# Designing an antibody Fv against a HicA family toxin

The target is a type II toxin-antitoxin system HicA family toxin from Microbacterium aurum.

Target sequence: MSPLPAQTTRKELIARLRAMGFDGPFAGTGKHPEFMQRGAQTVRLPNKHSQKSDIGRTLLANILRNAGITTIEWEQAG

Starting Fv, numbered sequentially along each chain: VH: EVQLVESGAEVVKPGASVKMSCKASGYTFANFLMHWIKQTPGQGLEWIGAIVPLLGGTSYTQKFKVKATLTSDKSSSTAYMQLSSLTSEDSAVYFCARKEAPNFYGFTYWGQGTSVTVSS VL: DIVMTQSPASLTVSLGQRATISCRASKSVYLGGKYLHHWYQQRPGQPPKLLIYLASNLQSGVPARFNGSGSGTDFTLNIHPVEEEDAATYYCQHNDSEEATFGSGTKLEIK

A model of the two together, with the target as the first chain:
Amino acid sequence: MSPLPAQTTRKELIARLRAMGFDGPFAGTGKHPEFMQRGAQTVRLPNKHSQKSDIGRTLLANILRNAGITTIEWEQAG
Amino acid sequence: EVQLVESGAEVVKPGASVKMSCKASGYTFANFLMHWIKQTPGQGLEWIGAIVPLLGGTSYTQKFKVKATLTSDKSSSTAYMQLSSLTSEDSAVYFCARKEAPNFYGFTYWGQGTSVTVSS
Amino acid sequence: DIVMTQSPASLTVSLGQRATISCRASKSVYLGGKYLHHWYQQRPGQPPKLLIYLASNLQSGVPARFNGSGSGTDFTLNIHPVEEEDAATYYCQHNDSEEATFGSGTKLEIK
């Protein structure tokens, strides 16, 4: 299994989450992030208005861990 | 047994608003999206949008972003749709619907439909 | 946006024969190893009823005479043998990455 990429994009994150069966994006509160949903699992997305559009490995790992998504699931969704 | 029961038919004047309901039973309401679908008489089906009852988040098609407002009440297991600034083009049957699992599947459960008639 | 082209708009079939309904999507939605394409039957005065999910899987309680097939952008619903109770309108439906899109419908009549 390859490790998580050094960086990815918000667009690629959404695409892979959809391949895993997540719906969305759905609107969050105010300026806070949109999210994706699969049953009781929620993935909050990075703010699309951020000057940093790329998602680094550490942030990606935290996003996936918090949502209960394994690196195997991530790789298979690619 | 999953059931979706919608509110009754509405006859309304142009320019008014209407709010319809969809009461869910037989499952954990918060854990499944509620979808809304418009059917024009003699026409096809149009997906309006969905709400995530767990968090209250919504998604709409562009056509309905201004027209429709989706809300829900977890304590009563009820989803709501409000349609604003009604015109004759809004006369339709409106269904609530739920999918069986993640977004891969089709709509397994449907309400009986709420008929809205906008009379000028 | 995805456009669903469903044909024919109406179809008259003799009892016991085959009805064939086609649906073409303007782009393929192949996600997680699955074609996110579904078929519904709607009788007058009733909500739609799911018949086929993920292109070819028969929904529980649906008779085996209903058969879905296809890949890419082209999908087909076959009903064989057609029975009187099959008189209804049929819709294809396609989930894309952002929304659900329905075909325009095919009205099936039995003669």

All structures and binding outcomes here are computed predictions, not measurements.

## Candidate 1

Would heavy-chain L55I and N103Y with light-chain S97Q be a step backward? Yes, predicted binding worsens greatly, so the starting design remains the current lead.

In that design, heavy-chain N103 hydrogen-bonds to target D23 and the backbone of G21 and F22. Heavy-chain L55 rests against target F35 and T42, and light-chain S97 hydrogen-bonds to target R18. A bulky tyrosine may not fit the asparagine's polar niche, but the candidate has no reliable pose to confirm this.

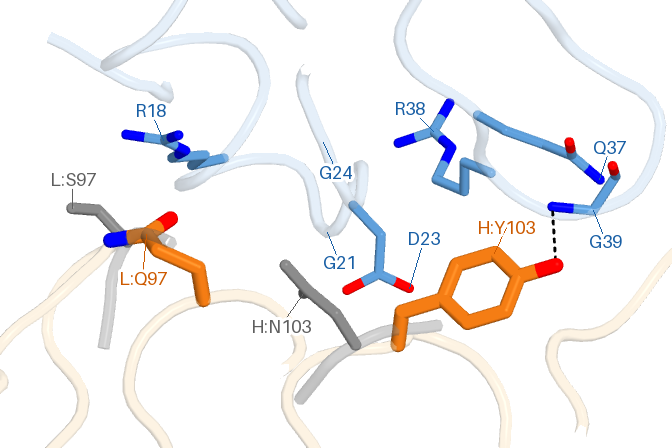
Heavy-chain N103Y and light-chain S97Q near target R18, G21 and D23, with old side chains gray, new ones orange and target residues blue. Here and below, any dashes link polar atoms that lie close in one sampled model; a bond that most other predictions lack is treated as absent in the text.

## Candidate 2

True or false: heavy-chain L55P, G57T and K99D strengthen predicted binding? False; it gets far weaker, and the swaps are dropped.

In the current lead, heavy-chain L55 meets target F35 and T42, G57 grazes the target, and K99 makes no lasting contact. Adding proline and removing glycine could distort CDR-H2, though the candidate cannot be placed with confidence, leaving the cause open.

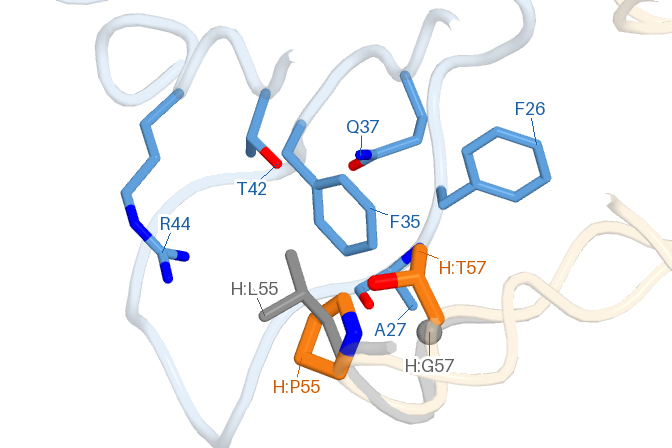
Heavy-chain L55P and G57T, laid onto the earlier design's pose, near target F26, F35 and T42.

## Candidate 3

With heavy-chain L33R and P102S and light-chain S97Y, does the modelled binder hold on as well as before? No, it is predicted to hold far less well, and the current lead stays.

Beforehand, heavy-chain L33 contacts target D23 and F26, heavy-chain P102 meets target G21 and R38, and light-chain S97 bonds to target R18. Arginine and tyrosine may crowd their sites, but no dependable pose emerges to show it.

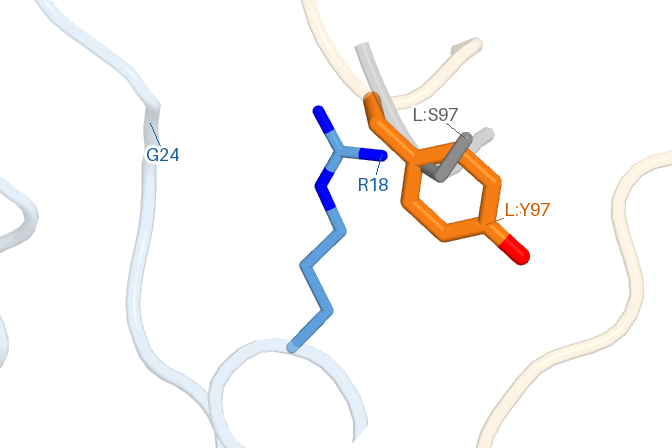
Light-chain S97Y beside target R18 and G24.

## Candidate 4

Does combining heavy-chain P102V and F104L with light-chain S97V gain or lose predicted affinity? It loses a great deal, and nothing is kept.

In the current lead, heavy-chain P102 and F104 together cover target A19 to G21 and R38. Replacing them may reshape CDR-H3, while valine cannot make the hydrogen bond from light-chain S97 to target R18. Without a trustworthy pose, these remain guesses.

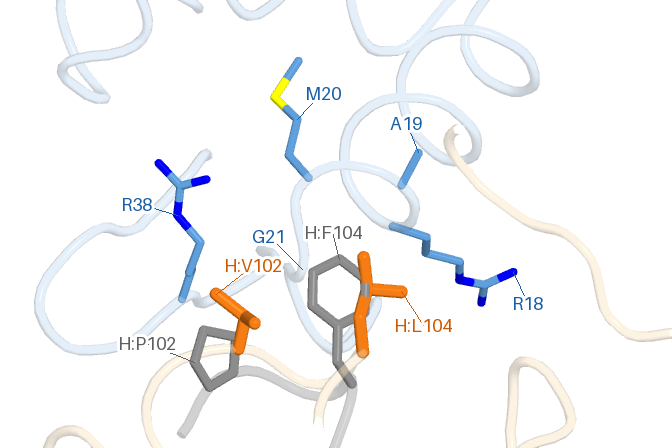
Heavy-chain F104L and P102V near target A19, M20, G21 and R38.

## Candidate 5

Would light-chain E98T be expected to bind better or worse than the current lead? Better, by prediction, and it becomes the current lead.

The CDR-L3 glutamate only brushes target R18. Threonine hydrogen-bonds to target D23 and the G24 backbone and leans against F26. Neighbouring light-chain S97 also gains a bond to the target G24 backbone. A short, neutral side chain probably sits more comfortably near acidic target D23 than another acid does.

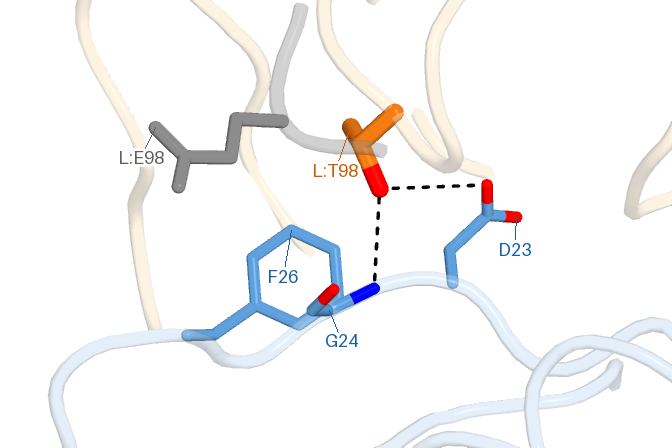
Light-chain E98T near target D23, G24 and F26, with the earlier binder laid onto the candidate's pose.

## Candidate 6

Would heavy-chain L33V with light-chain L31I and D96H set the binder back? No, it is a predicted step forward, and all three swaps join the current lead.

The pose shifts. Heavy-chain V33 keeps target F26 and trades D23 for Q37. Light-chain I31 keeps target A19 but leaves R18, which light-chain H96 now grazes. Target D23 gains a hydrogen bond from heavy-chain H35 and a salt bridge from heavy-chain K99, and heavy-chain A50 reaches target F26, while heavy-chain N31 and N103 lose packing. The smaller valine may make room for polar partners around target D23, though no swap is tested alone.

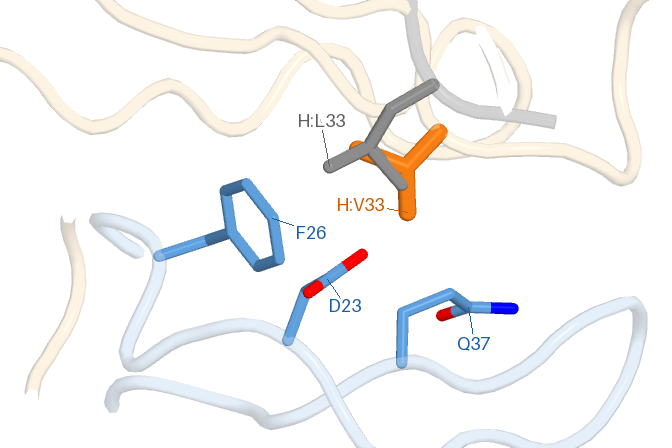
Heavy-chain L33V among target D23, F26 and Q37.

## Candidate 7

True or false: heavy-chain A50V and T58P with light-chain G32D improve computed binding? False; it weakens sharply, and the current lead stands.

Light-chain D32 forms a salt bridge with target R16, and heavy-chain V50 still contacts target F26. However, heavy-chain T58's backbone hydrogen bond to target A27 disappears, and heavy-chain V52 and S59 lose target Q37 and F26, respectively. Proline restricts the backbone and lacks an amide hydrogen, so it may disturb CDR-H2 more than the salt bridge can repay.

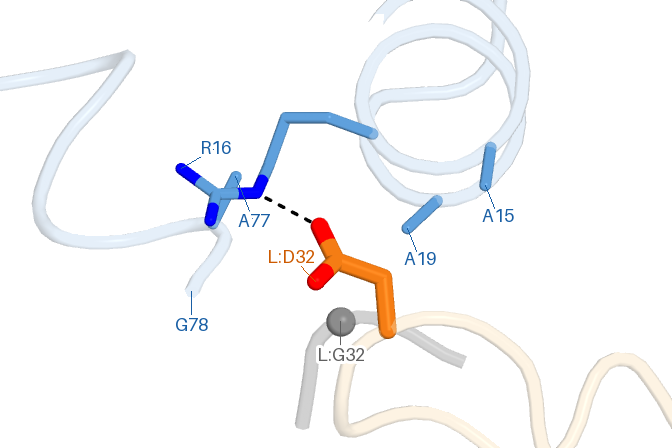
Light-chain G32D near target A15, R16 and A19.

## Candidate 8

Is light-chain S97D expected to hold the target as well as before? Yes, about as well in the prediction, so the current lead keeps its serine.

Serine only skims target R18, and aspartate makes no steady contact. Heavy-chain S59 gains a hydrogen bond to the target P25 backbone. Light-chain E99 forms a salt bridge with target R18 but also approaches the like-charged D23, so gains and repulsion may cancel.

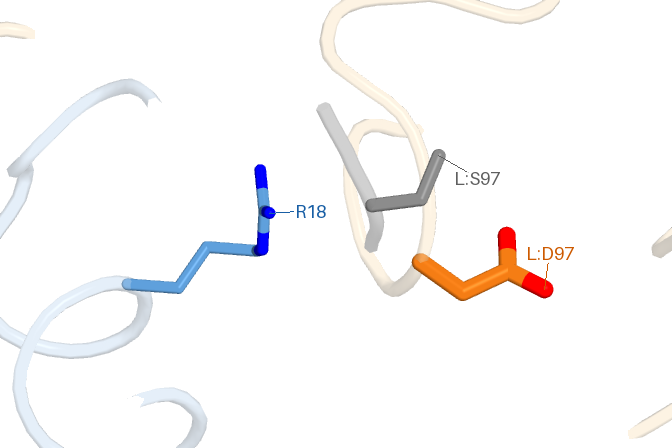
Light-chain S97D beside target R18.

## Candidate 9

Does heavy-chain V52W gain or lose modelled affinity? It loses heavily, and valine stays.

This CDR-H2 valine nestles among target F26, F35 and Q37. Tryptophan retains target F35 and Q37 and reaches T42, but gives up F26. The large ring is probably unable to settle where the compact valine fits.

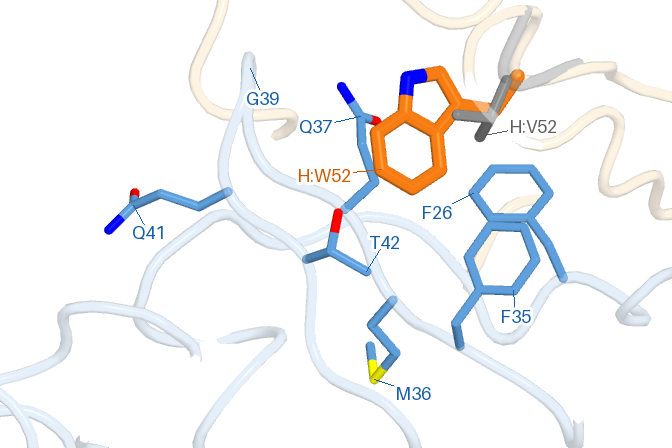
Heavy-chain V52W near target F26, F35, Q37 and T42.

## Candidate 10

Would heavy-chain A50S and T58E with light-chain G32S make predicted binding better or worse? Worse, so the swaps are discarded.

Heavy-chain S50 has only a faint contact with target F26, and heavy-chain E58 loses the backbone bond to target A27. Light-chain S32 reaches target R16, and heavy-chain V33 meets target D23, but these additions apparently cannot offset a looser CDR-H2.

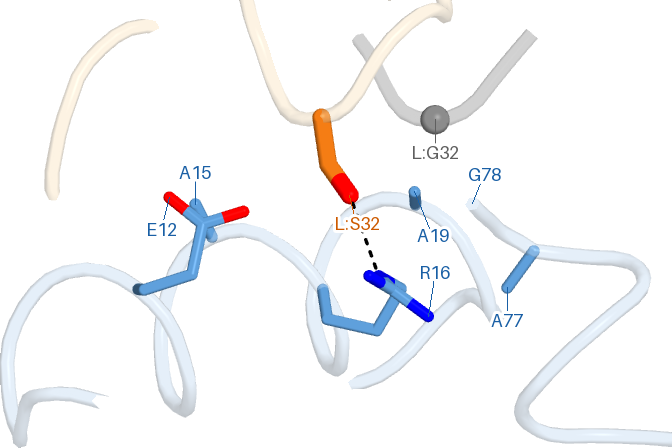
Light-chain G32S near target A15, R16 and A19.

## Candidate 11

Would heavy-chain V52Y and Y105W with light-chain G32Q be a step backward? Yes, predicted binding worsens, and the current lead is unchanged.

Heavy-chain W105 still covers target A19 to G21 and adds a hydrogen bond to the R18 backbone, while light-chain Q32 bonds to target R16. Heavy-chain Y52 bonds to target Q37 but, like tryptophan there, loses F26. That loss plausibly outweighs the new hydrogen bonds, although the swaps cannot be separated.

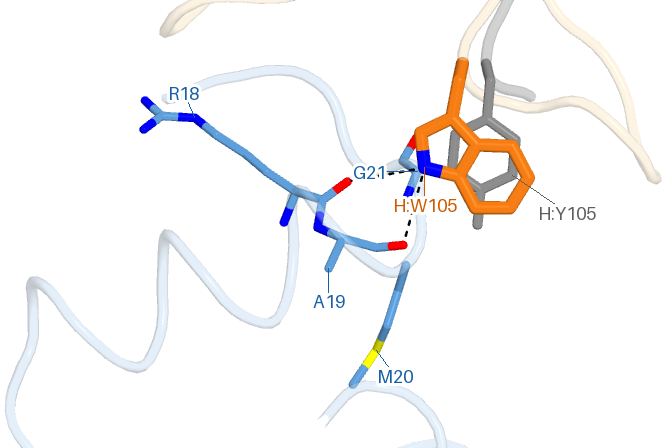
Heavy-chain Y105W beside target R18, A19, M20 and G21.

## Candidate 12

True or false: light-chain L36E strengthens modelled binding? False; it gets weaker, and leucine remains.

Glutamate might seem a natural partner for target R18, but like the CDR-L1 leucine it makes only glancing contact, with no salt bridge. Meanwhile, heavy-chain Y105 loses its packing against target A19, M20 and G21. This suggests that the leucine helps position CDR-H3.

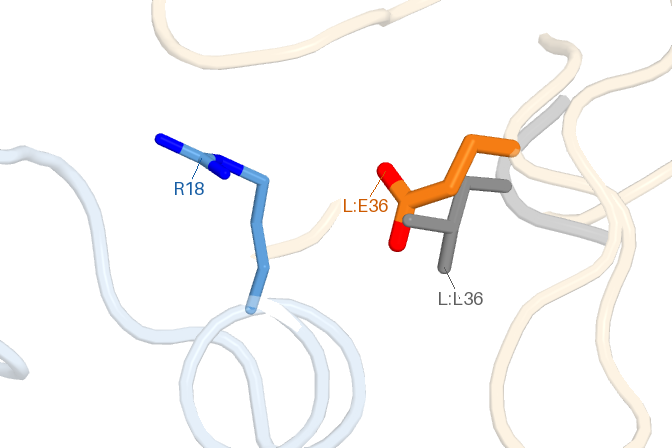
Light-chain L36E beside target R18.

## Candidate 13

With heavy-chain G57Y, S59A and Y105W, is the predicted grip as good as before? No, it is weaker, and the candidate is set aside.

Heavy-chain Y57 lies against target A27, G28 and F35 and hydrogen-bonds to target H32, whereas glycine hardly reaches the target. Heavy-chain A59 keeps target F26. Heavy-chain W105 keeps its packing but lacks tyrosine's bond to the target A19 backbone. With gains as well as a loss, the contacts do not clearly explain the result.

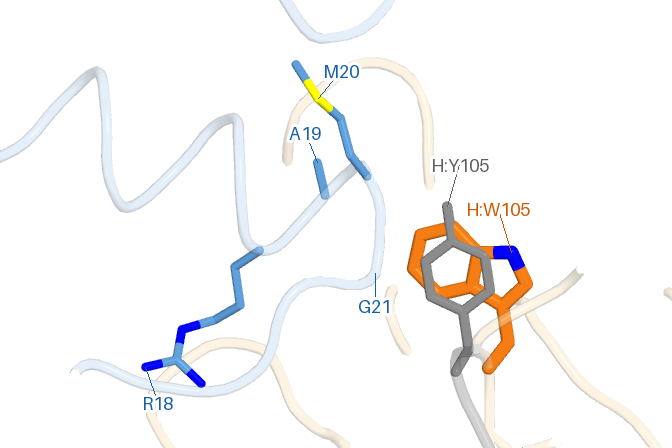
Heavy-chain Y105W near target R18 through G21.

## Candidate 14

Does heavy-chain A30S with light-chain N95S and A100L gain or lose computed affinity? It gains, and this candidate becomes the current lead.

None of the old residues touches the target steadily, and of the new ones only light-chain S95 brushes target R18. Elsewhere, heavy-chain N31 and S59 gain hydrogen bonds to the target backbone at A40 and P25, respectively, and heavy-chain L55 meets target T42. The benefit is probably indirect, through loop positioning, and cannot be assigned to one swap.

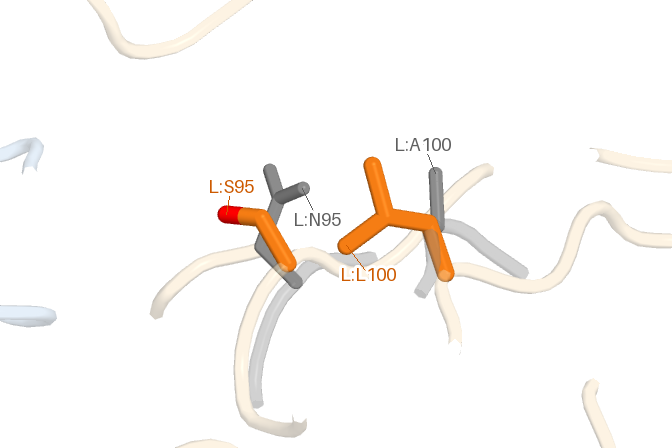
Light-chain N95S and A100L, with no target residue close enough to be drawn.

## Candidate 15

Would heavy-chain F32L and Y105R with light-chain S97R be expected to bind better or worse? Far worse, by prediction, so the current lead stays.

Heavy-chain R105 abandons tyrosine's contacts with target A19 to G21. Light-chain R97 makes a backbone hydrogen bond to target R18 but brings its positive charge near target K11. Heavy-chain L32 settles against target G39 and heavy-chain N103 gains hydrogen bonds, while heavy-chain N31, A50 and L55 lose contacts. Lost aromatic packing and charge repulsion may both contribute.

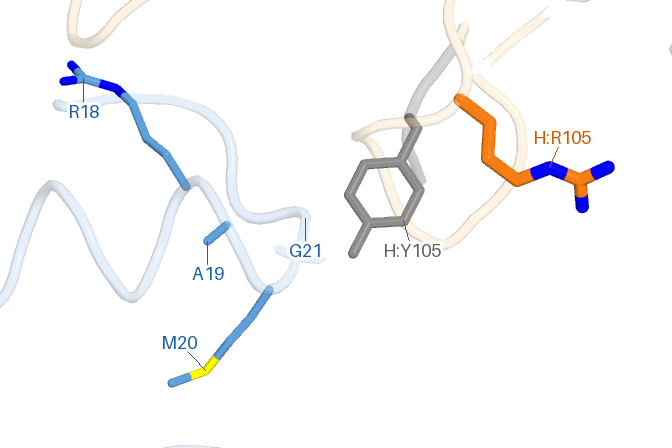
Heavy-chain Y105R near target R18, A19, M20 and G21.

## The overall lead

Candidate 14 is the best design, predicted to bind far better than the start, with a confidently modelled interface. It carries heavy-chain A30S and L33V and light-chain L31I, N95S, D96H, E98T and A100L.

Final sequence: VH: EVQLVESGAEVVKPGASVKMSCKASGYTFSNFVMHWIKQTPGQGLEWIGAIVPLLGGTSYTQKFKVKATLTSDKSSSTAYMQLSSLTSEDSAVYFCARKEAPNFYGFTYWGQGTSVTVSS VL: DIVMTQSPASLTVSLGQRATISCRASKSVYIGGKYLHHWYQQRPGQPPKLLIYLASNLQSGVPARFNGSGSGTDFTLNIHPVEEEDAATYYCQHSHSTELTFGSGTKLEIK

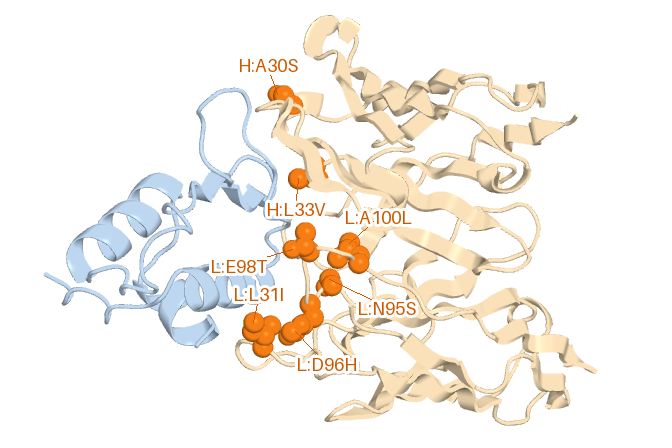
The whole final complex, with the target pale blue, the binder pale orange and side chains that differ from the start as orange spheres.

## What this target wants

The predictions favor compact side chains around target F26, F35 and Q37: heavy-chain V33, A50 and V52, flanked by L55. Acidic target D23 pairs with heavy-chain H35 and K99, while heavy-chain N31, T58 and S59 hydrogen-bond to the target backbone.

Along target R18 to G21, they favor aromatic heavy-chain F104 and Y105 beside aliphatic light-chain I31 and L36. Light-chain position 98 does better with small, polar threonine than with glutamate; in the final pose it bonds to target R18 and rests against P25.

The predictions argue against large rings at heavy-chain 52 and glutamate at light-chain 36. Less certainly, since these swaps come in groups, they disfavor proline at heavy-chain 55 or 58 and replacements across heavy-chain 102 to 105. They favor keeping the fit around target F26 and A27 over adding polar contacts at target R16.